# Refining a minibinder against a Tardiphaga phasin

The target is a phasin protein from Tardiphaga, or possibly one domain of it.

Target sequence: MFASTLVAMTEASLLGFEASRVVALRMQVFMLGGTAAWDEADLMVREKTKAFGRAFLDLAAGSSQSAVCADLRTIVKENYDRLSERH

Starting binder: SSSSKRRELRRQLAALLAEMKDIYSRIKELRAAASSSDDDDDEEEPVEPPFADESGDGKYAQALFAELLRLDQELVRVFIELLLEEEEEEEEEE

The predicted pose of the binder on its target:
């Protein structure tokens, strides 16, 4: 029981850290401006709306905190990979 | 009262999402204005409030993008608080 609580707290902390890394990469895109900045802002808002809408529904349906956190971490990781590849 | 706290956090999340949509809408307006410089014969356009400087429009856009990033960080932070609040309430540790 204590181990599962510790794991959940760790996963939430990692989500926050990983999200902060994505924000830093987005800041670089926004500083360059132009079409890339607009496209990134559009993608960001659409994905946040979907991701948090899904998270709300999953929590209301009784999904565990850990499952919802893992879903969000997957989205954040995909964003990090995309933004850091930069072609 | 823990139920009340969860309801308050959900309200905060909804408000943050609404603010993000508002900022995005302003960004869309800015981009549309920048790309629709056709030879329109609407004369005497109202003077939009310029942010005077060679990069005045850039400053306004940067402020909007910066606000969007701030809201994103706050959205994640509030959501993490909600997740941790649900964990604590299900498993009271003594």
């Amino acid at each position: 029981m204590f181990a599962s609580t510790l794991v959940a707290m760790t996963e939430a902390s990692l989500l926050g850290f990983e999200a902060s890394r994505v924000v830093a990469l987005r800041m670089q895109v926004f500083m360059l401006g132009g079409t890339a900045a607009w496209d990134e802002a559009d993608l960001m808002v659409r994905e946040k709306t979907k991701a948090f809408g899904r998270a709300f529904l999953d929590l209301a349906a009784g999904s565990s905190q850990s499952a919802v956190c893992a879903d969000l971490r997957t989205i954040v990781k995909e964003n990090y990979d995309r933004l850091s590849e930069r072609h | 009262s823990s139920s009340s706290k969860r309801r308050e956090l959900r309200r905060q999340l909804a408000a943050l999402l609404a603010e993000m949509k508002d900022i995005y809408s302003r960004i869309k307006e800015l981009r549309a204005a920048a790309s629709s410089s056709d030879d329109d014969d609407d004369e005497e356009e109202p003077v939009e409030p310029p942010f005077a400087d060679e990069s005045g429009d850039g400053k306004y856009a940067q402020a909007l993008f910066a606000e969007l990033l701030r809201l994103d960080q706050e959205l994640v932070r509030v959501f993490i608080e909600l997740l941790l609040e649900e964990e604590e309430e299900e498993e009271e540790e003594e």

All structures and binding effects here are computed by a model, not measured.

## Step 1: L13V/V76N

L13V/V76N is predicted to improve affinity for the target and becomes the running best. Binder Val13 touches target Phe56, as leucine did. On the binder's second helix, Asn76 keeps valine's contact with target Ala19 and adds a hydrogen bond to target Lys48. That polar partner may explain the gain, though neither replacement is tested alone.

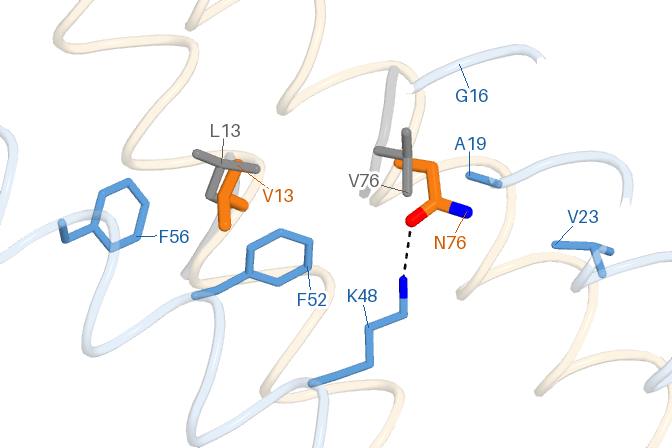
V76N and L13V near target Ala19, Lys48 and Phe56, with old side chains gray, new ones orange and target residues blue. Here and below, any dashes link polar atoms that lie close in one sampled model; a bond that most other predictions lack is treated as absent in the text.

## Step 2: I27L/E87D

As far as predicted binding goes, I27L/E87D is neutral, so it is set aside. Binder Leu27 meets target Trp38 just as its isomer did. The shorter Asp87 keeps target Gln65 but loses Ala8 and the hydrogen bond to Thr5, suggesting that this bond matters little.

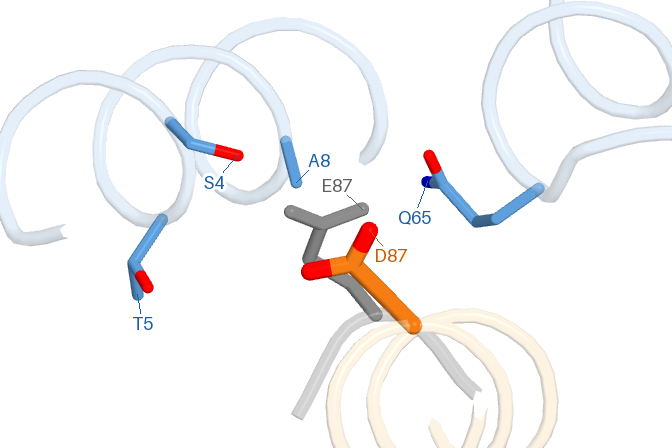
E87D near target Thr5, Ala8 and Gln65.

## Step 3: I80V/E87A

Once I80V/E87A is in the sequence, affinity is expected to be higher, and both replacements are kept. Binder Val80 retains target Leu15 but leaves Ala12 and Gly16, while Ala87 only grazes the target. Smaller side chains may let the helix settle better: the backbone of binder Leu83 now hydrogen-bonds to target Gln65, and binder Glu91 reaches target Phe2.

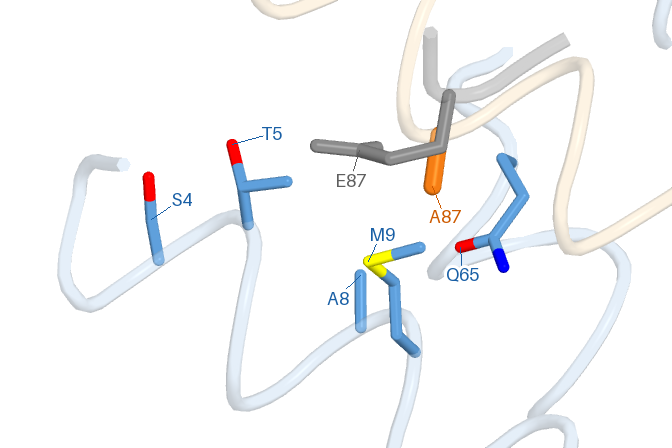
E87A near target Thr5, Ala8, Met9 and Gln65.

## Step 4: D72W/L82M

D72W/L82M sharply weakens predicted affinity and is discarded. Binder Asp72 forms salt bridges with target Arg26 and Lys48. Tryptophan spreads onto target Val22 and Val23 but cannot balance those positive charges, which is the likely cost. Binder Met82 makes fuller contact with target Phe56 without rescuing the pair.

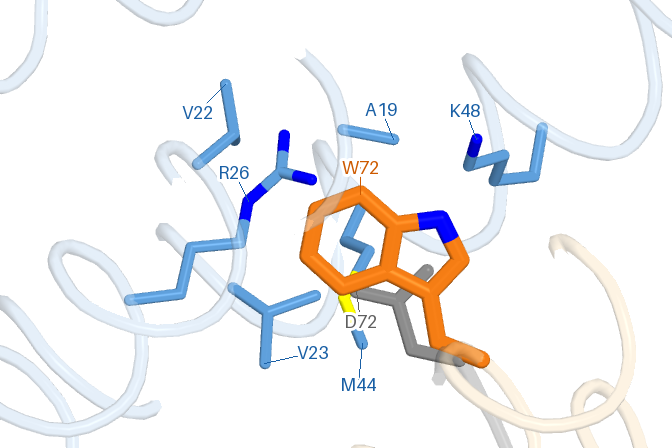
D72W near target Val22, Val23, Arg26 and Lys48.

## Step 5: E43L/L69F/D72E/E90D

For target binding, E43L/L69F/D72E/E90D is modelled as detrimental and is dropped. Binder Glu72 preserves both salt bridges, so charge alone does not secure the outcome. Binder Phe69 gains target Val23 but loses leucine's contacts with Arg26 and Phe30, and the shorter Asp90 forfeits a hydrogen bond to the backbone of target Gln65. Either loss could matter. Binder loop position 43 has no lasting target contact.

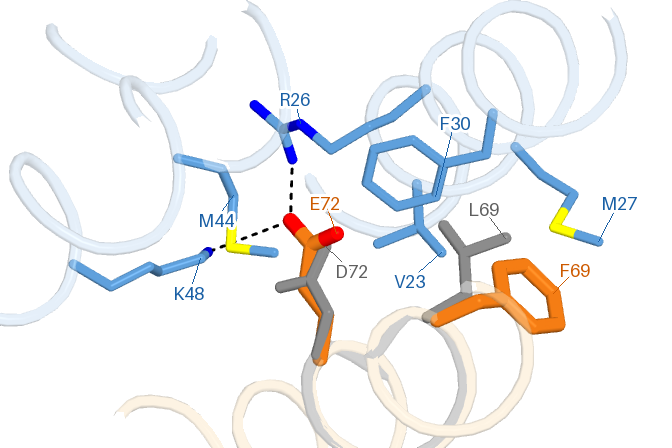
D72E and L69F near target Val23, Arg26, Phe30 and Lys48.

## Step 6: P50F/L68M/D72Q/L83Q

With P50F/L68M/D72Q/L83Q in place, predicted affinity is far lower, so the running best stands. Binder Gln72 hydrogen-bonds to target Arg26 but forms no salt bridge. Binder Met68 loses target Phe30 and Ala41, and Gln83 loses target Cys69 and the backbone bond to Gln65. Binder Phe50 touches target Trp38, as proline did. Charge pairing and hydrophobic fit probably suffer together.

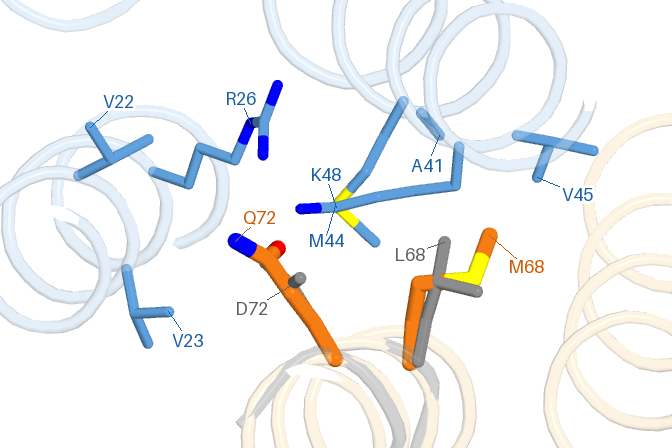
D72Q and L68M near target Arg26, Ala41, Met44 and Lys48.

## Step 7: V13A/L84V

V13A/L84V leaves predicted affinity about as it is and is not adopted. Binder Ala13 still reaches target Phe56, while Val84 draws back from target Met9 and Ala12. Neither position seems to need much hydrophobic bulk.

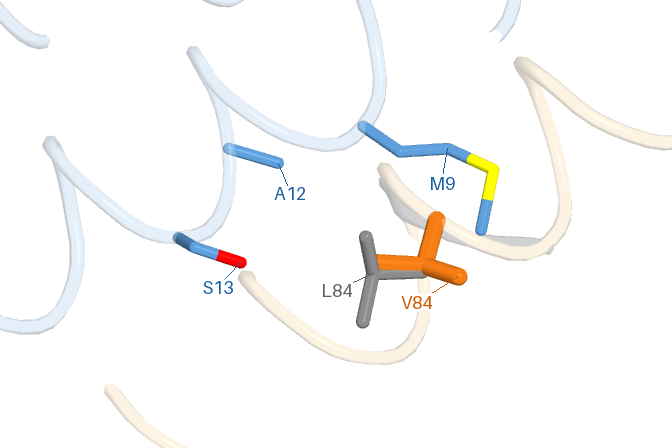
L84V near target Met9, Ala12 and Ser13.

## Step 8: L17I/A87T

As far as binding goes, L17I/A87T is computed to be detrimental and is left behind. Binder Ile17 keeps target Phe52 but loses Lys48, while Thr87 gains target Met9. Binder Met20 also loses target Met44. Both new side chains branch next to the backbone, which may fit these helical sites poorly.

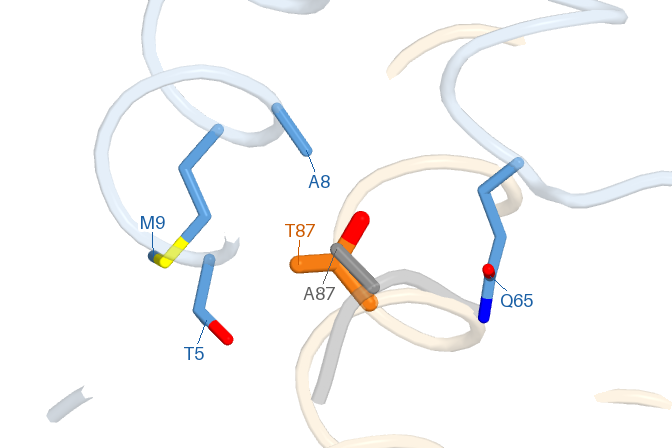
A87T near target Thr5, Met9 and Gln65.

## Step 9: E43D/D72L/L75I/E91R

Once E43D/D72L/L75I/E91R is introduced, expected affinity is lower, and the set is rejected. Binder Leu72 cannot form salt bridges, and Asn76 loses its bond to target Lys48. Binder Arg91 gives up glutamate's hydrogen bonds to target Thr5 and the Phe2 backbone. These polar losses are the likely cause, since binder Ile75 still meets target Phe52 and Asp43 stays clear of the interface.

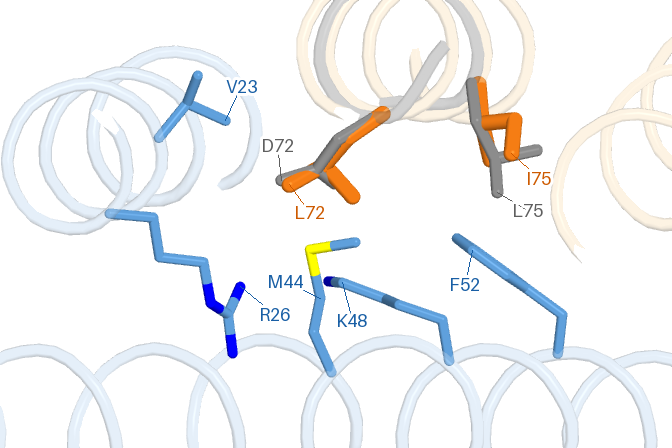
D72L and L75I near target Arg26, Lys48 and Phe52.

## Step 10: K21A/F79M/L84K/E94S

K21A/F79M/L84K/E94S improves predicted affinity and becomes the running best. Binder Lys84 suits its mixed surroundings: it keeps leucine's contacts with target Met9 and Ala12 and adds a hydrogen bond to Ser13, a plausible source of the gain. The flexible binder Met79 retains target Phe52 and Leu72 while releasing Ala55, Phe56 and Val68. Binder Ala21 loses target Thr49, and Ser94 remains marginal.

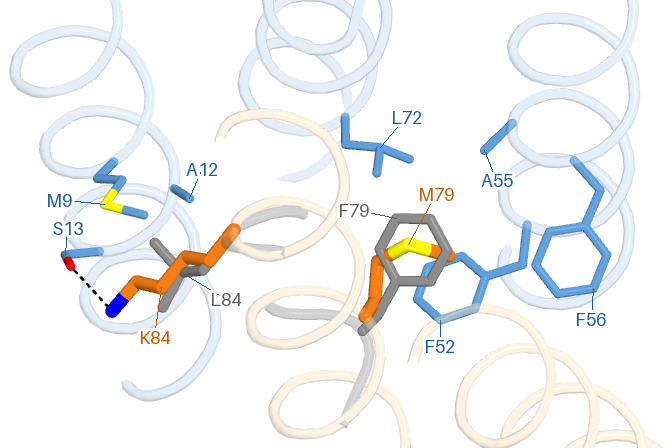
F79M and L84K near target Met9, Ser13, Phe52 and Leu72.

## Step 11: P49N/E86S

For predicted binding, P49N/E86S is neutral and is not retained. In the binder's loop, Asn49 trades target Gly34 and Trp38 for Gly33 and a hydrogen bond to the Leu32 backbone. Binder Ser86 keeps target Gln65 but loses Leu59, which binder Leu82 picks up. The exchanges may simply cancel.

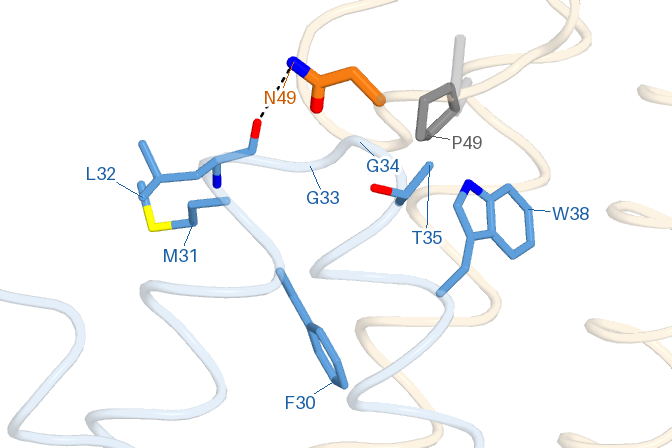
P49N near target Leu32, Gly33, Gly34 and Trp38.

## Step 12: Y24N/P50F/M79L/V80A

With Y24N/P50F/M79L/V80A, modelled affinity is essentially unchanged, and so is the running best. Binder Asn24 keeps tyrosine's hydrogen bond to target Asp42 but loses Ala41. Binder Leu79 matches methionine's contacts, Ala80 loses target Leu15, and Phe50 finds no stable partner. A new salt bridge from binder Lys28 to target Asp42 may offset the losses.

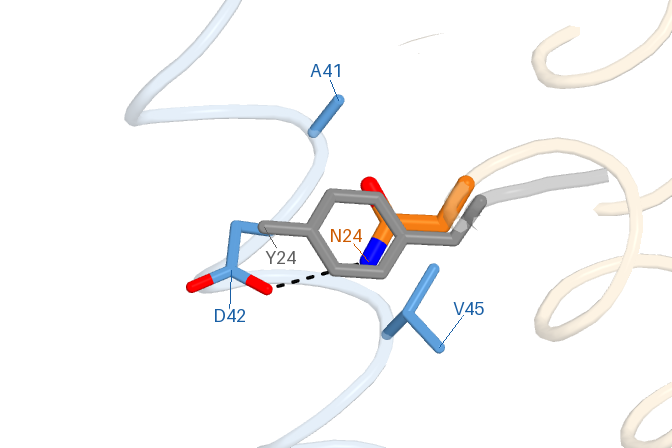
Y24N near target Ala41, Asp42 and Val45.

## Step 13: V13I/L83V/E86R/A87V

V13I/L83V/E86R/A87V is predicted to weaken affinity and is discarded. Binder Val83 loses target Val68, Cys69 and the backbone bond to Gln65. Binder Ile13 loses target Phe56, while Arg86 keeps glutamate's partners. Binder Val87 adds target Ala8 and Met9, but as with threonine, a branched residue here may hinder the helix's fit.

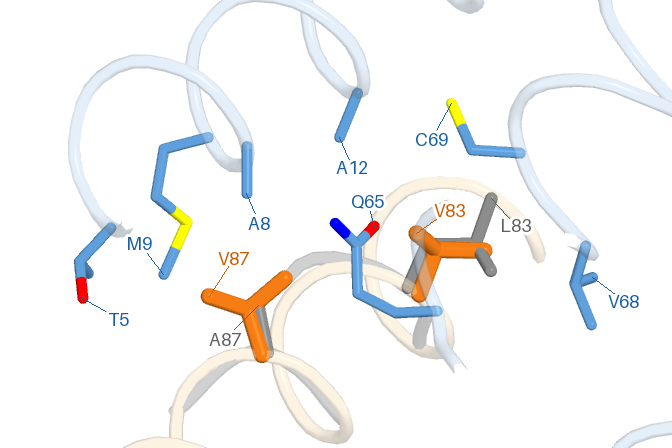
L83V and A87V near target Met9, Gln65, Val68 and Cys69.

## Step 14: R31A/F51H/L68H/D72P

As far as predicted binding goes, R31A/F51H/L68H/D72P is severely detrimental and is dropped. The model cannot place this variant reliably, so its contacts are unknown. The replacements remove the charges that pair binder Arg31 with target Asp39, and binder Asp72 with target Arg26 and Lys48. They also put polar histidines where binder Phe51 and Leu68 meet target Phe30, and proline probably disrupts the second helix.

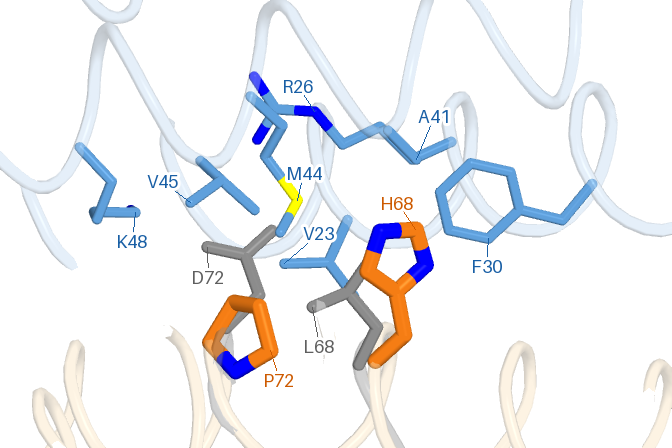
L68H and D72P, laid onto the earlier design's pose, near target Arg26, Phe30, Met44 and Lys48.

## Step 15: P50M/S94M

Once P50M/S94M is in the sequence, expected affinity is about the same, so the pair is set aside. Binder Met50 reaches target Trp38, and Met94 reaches target Phe2. Both lie outside the helices, where mobility may limit the value of a contact.

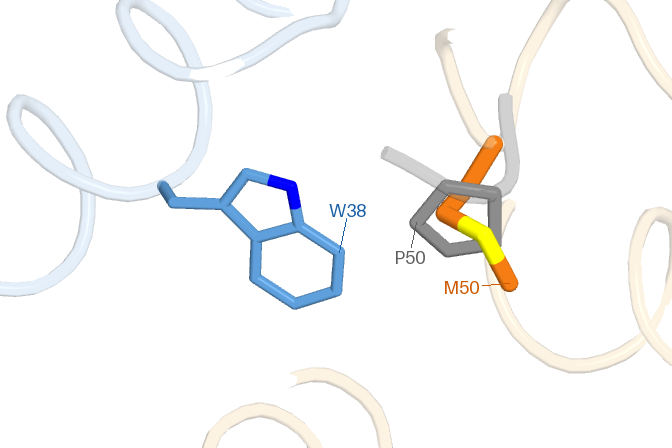
P50M beside target Trp38.

## Step 16: P49S/E91G

P49S/E91G leaves computed affinity roughly as it is and is not kept. Binder Ser49 lets go of target Gly34 and Trp38, and Gly91 loses the hydrogen bonds to target Phe2 and Thr5. Those bonds appear dispensable, which points toward position 72 as the greater cost in step 9.

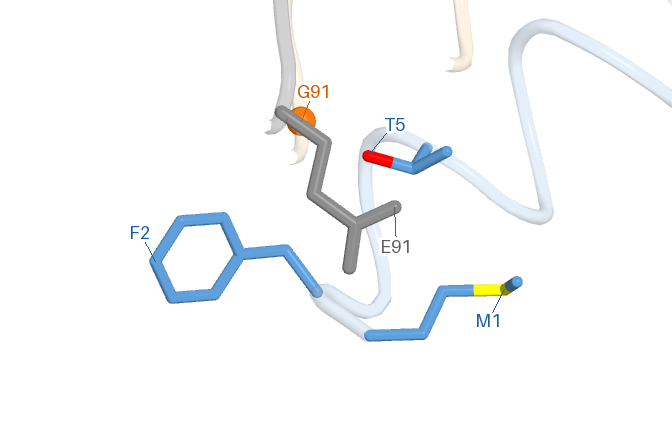
E91G near target Met1, Phe2 and Thr5.

## Step 17: R10K/F65A

For target binding, R10K/F65A is predicted to be neutral and is passed over. Binder Lys10 touches target Phe56, as arginine did. Binder Ala65 keeps target Phe30 but loses Ala37 and Trp38. The loop may compensate for the missing ring: binder Phe51 gains target Gly33 and Ala37, and the Pro49 backbone hydrogen-bonds to target Trp38.

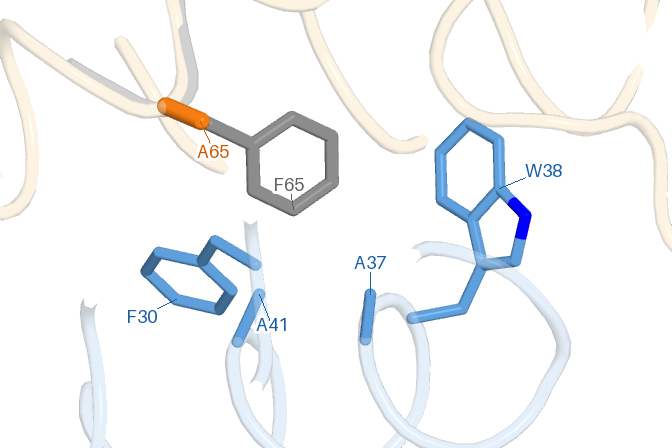
F65A near target Phe30, Ala37 and Trp38.

## Step 18: Y24L/E44D/L75A/L82F

With Y24L/E44D/L75A/L82F in place, predicted affinity is higher, giving a new running best. Binder Leu24 keeps tyrosine's neighbors but not its hydrogen bond to target Asp42, which now forms a salt bridge with binder Lys28. Binder Phe82 lies against target Phe56 and Leu59, a hydrophobic patch well suited to a ring, and Met79 also reaches Phe56. These gains may outweigh binder Ala75's retreat from target Lys48 and Phe52. Binder Asp44 stays off the interface.

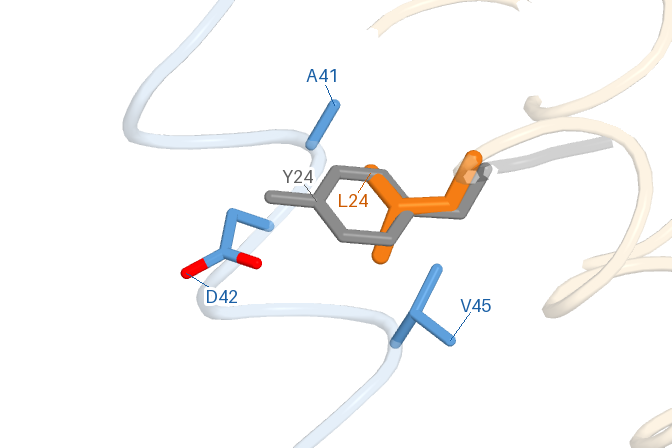
Y24L near target Ala41, Asp42 and Val45.

## Step 19: L24Q/R31Q/F65R/L83Y

L24Q/R31Q/F65R/L83Y weakens modelled affinity and is rejected. Binder Gln24 hydrogen-bonds to target Asp42, but Gln31 loses the salt bridge to target Asp39. Binder Arg65 brings charge to a hydrophobic patch and loses target Trp38 and Ala41. Binder Tyr83 adds target Leu15, Val68 and Leu72 but loses the backbone bond to Gln65. Any of these three replacements could be responsible.

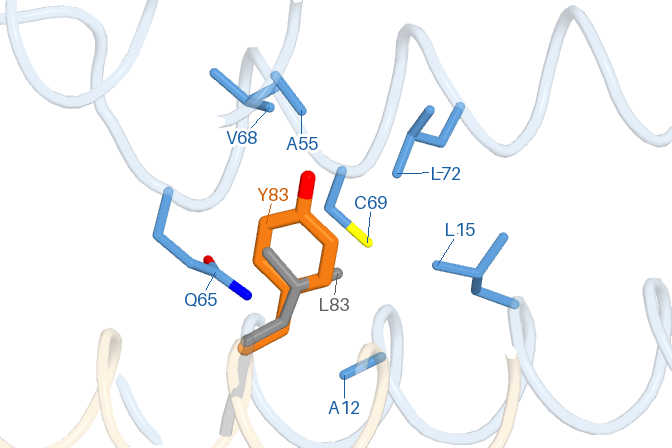
L83Y near target Leu15, Gln65, Val68, Cys69 and Leu72.

## The resulting design

The best design overall comes from step 18 and carries the replacements of steps 1, 3, 10 and 18. It is predicted to bind far better than the start, with a confidently modelled interface.

Final binder: SSSSKRRELRRQVAALLAEMADILSRIKELRAAASSSDDDDDEDEPVEPPFADESGDGKYAQALFAELLRLDQEANRVMVEFLKEEAEEEEEES

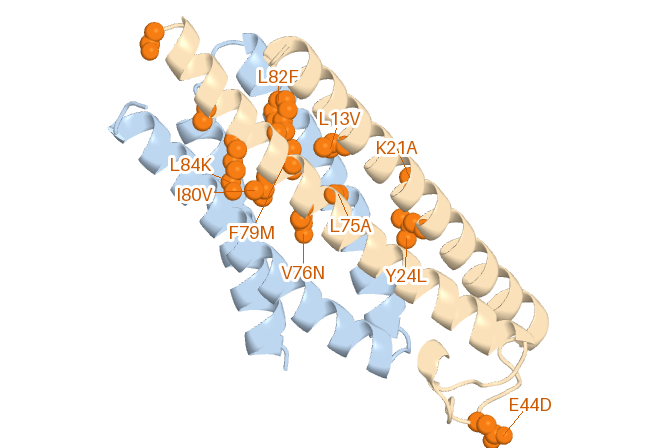
The final complex, with the target pale blue, the binder pale orange and side chains that differ from the start as orange spheres.

## What this target wants

Because replacements come in groups, preferences at single positions are inferences. The predictions favor hydrophobic side chains along both binder helices: Leu17 and Met79 against target Phe52, Met20 and Leu68 against target Met44 and Val45, Leu69 against target Met27 and Phe30, and Phe82 against target Phe56 and Leu59.

They also favor well-matched polar partners. Binder Asp72 pairs with target Arg26 and Lys48, and every set that replaces it fares worse, even with glutamate. Binder Asn76 bonds to target Lys48, Lys84 to target Ser13, Lys28 to target Asp42 and Arg31 to target Asp39.

Near target Gln65, the predictions favor leucine at binder position 83 and alanine at 87. They argue against threonine or valine at 87, uncharged residues at 72 and proline within the second helix. Extra contacts from the binder's loop or tail bring no clear predicted gain.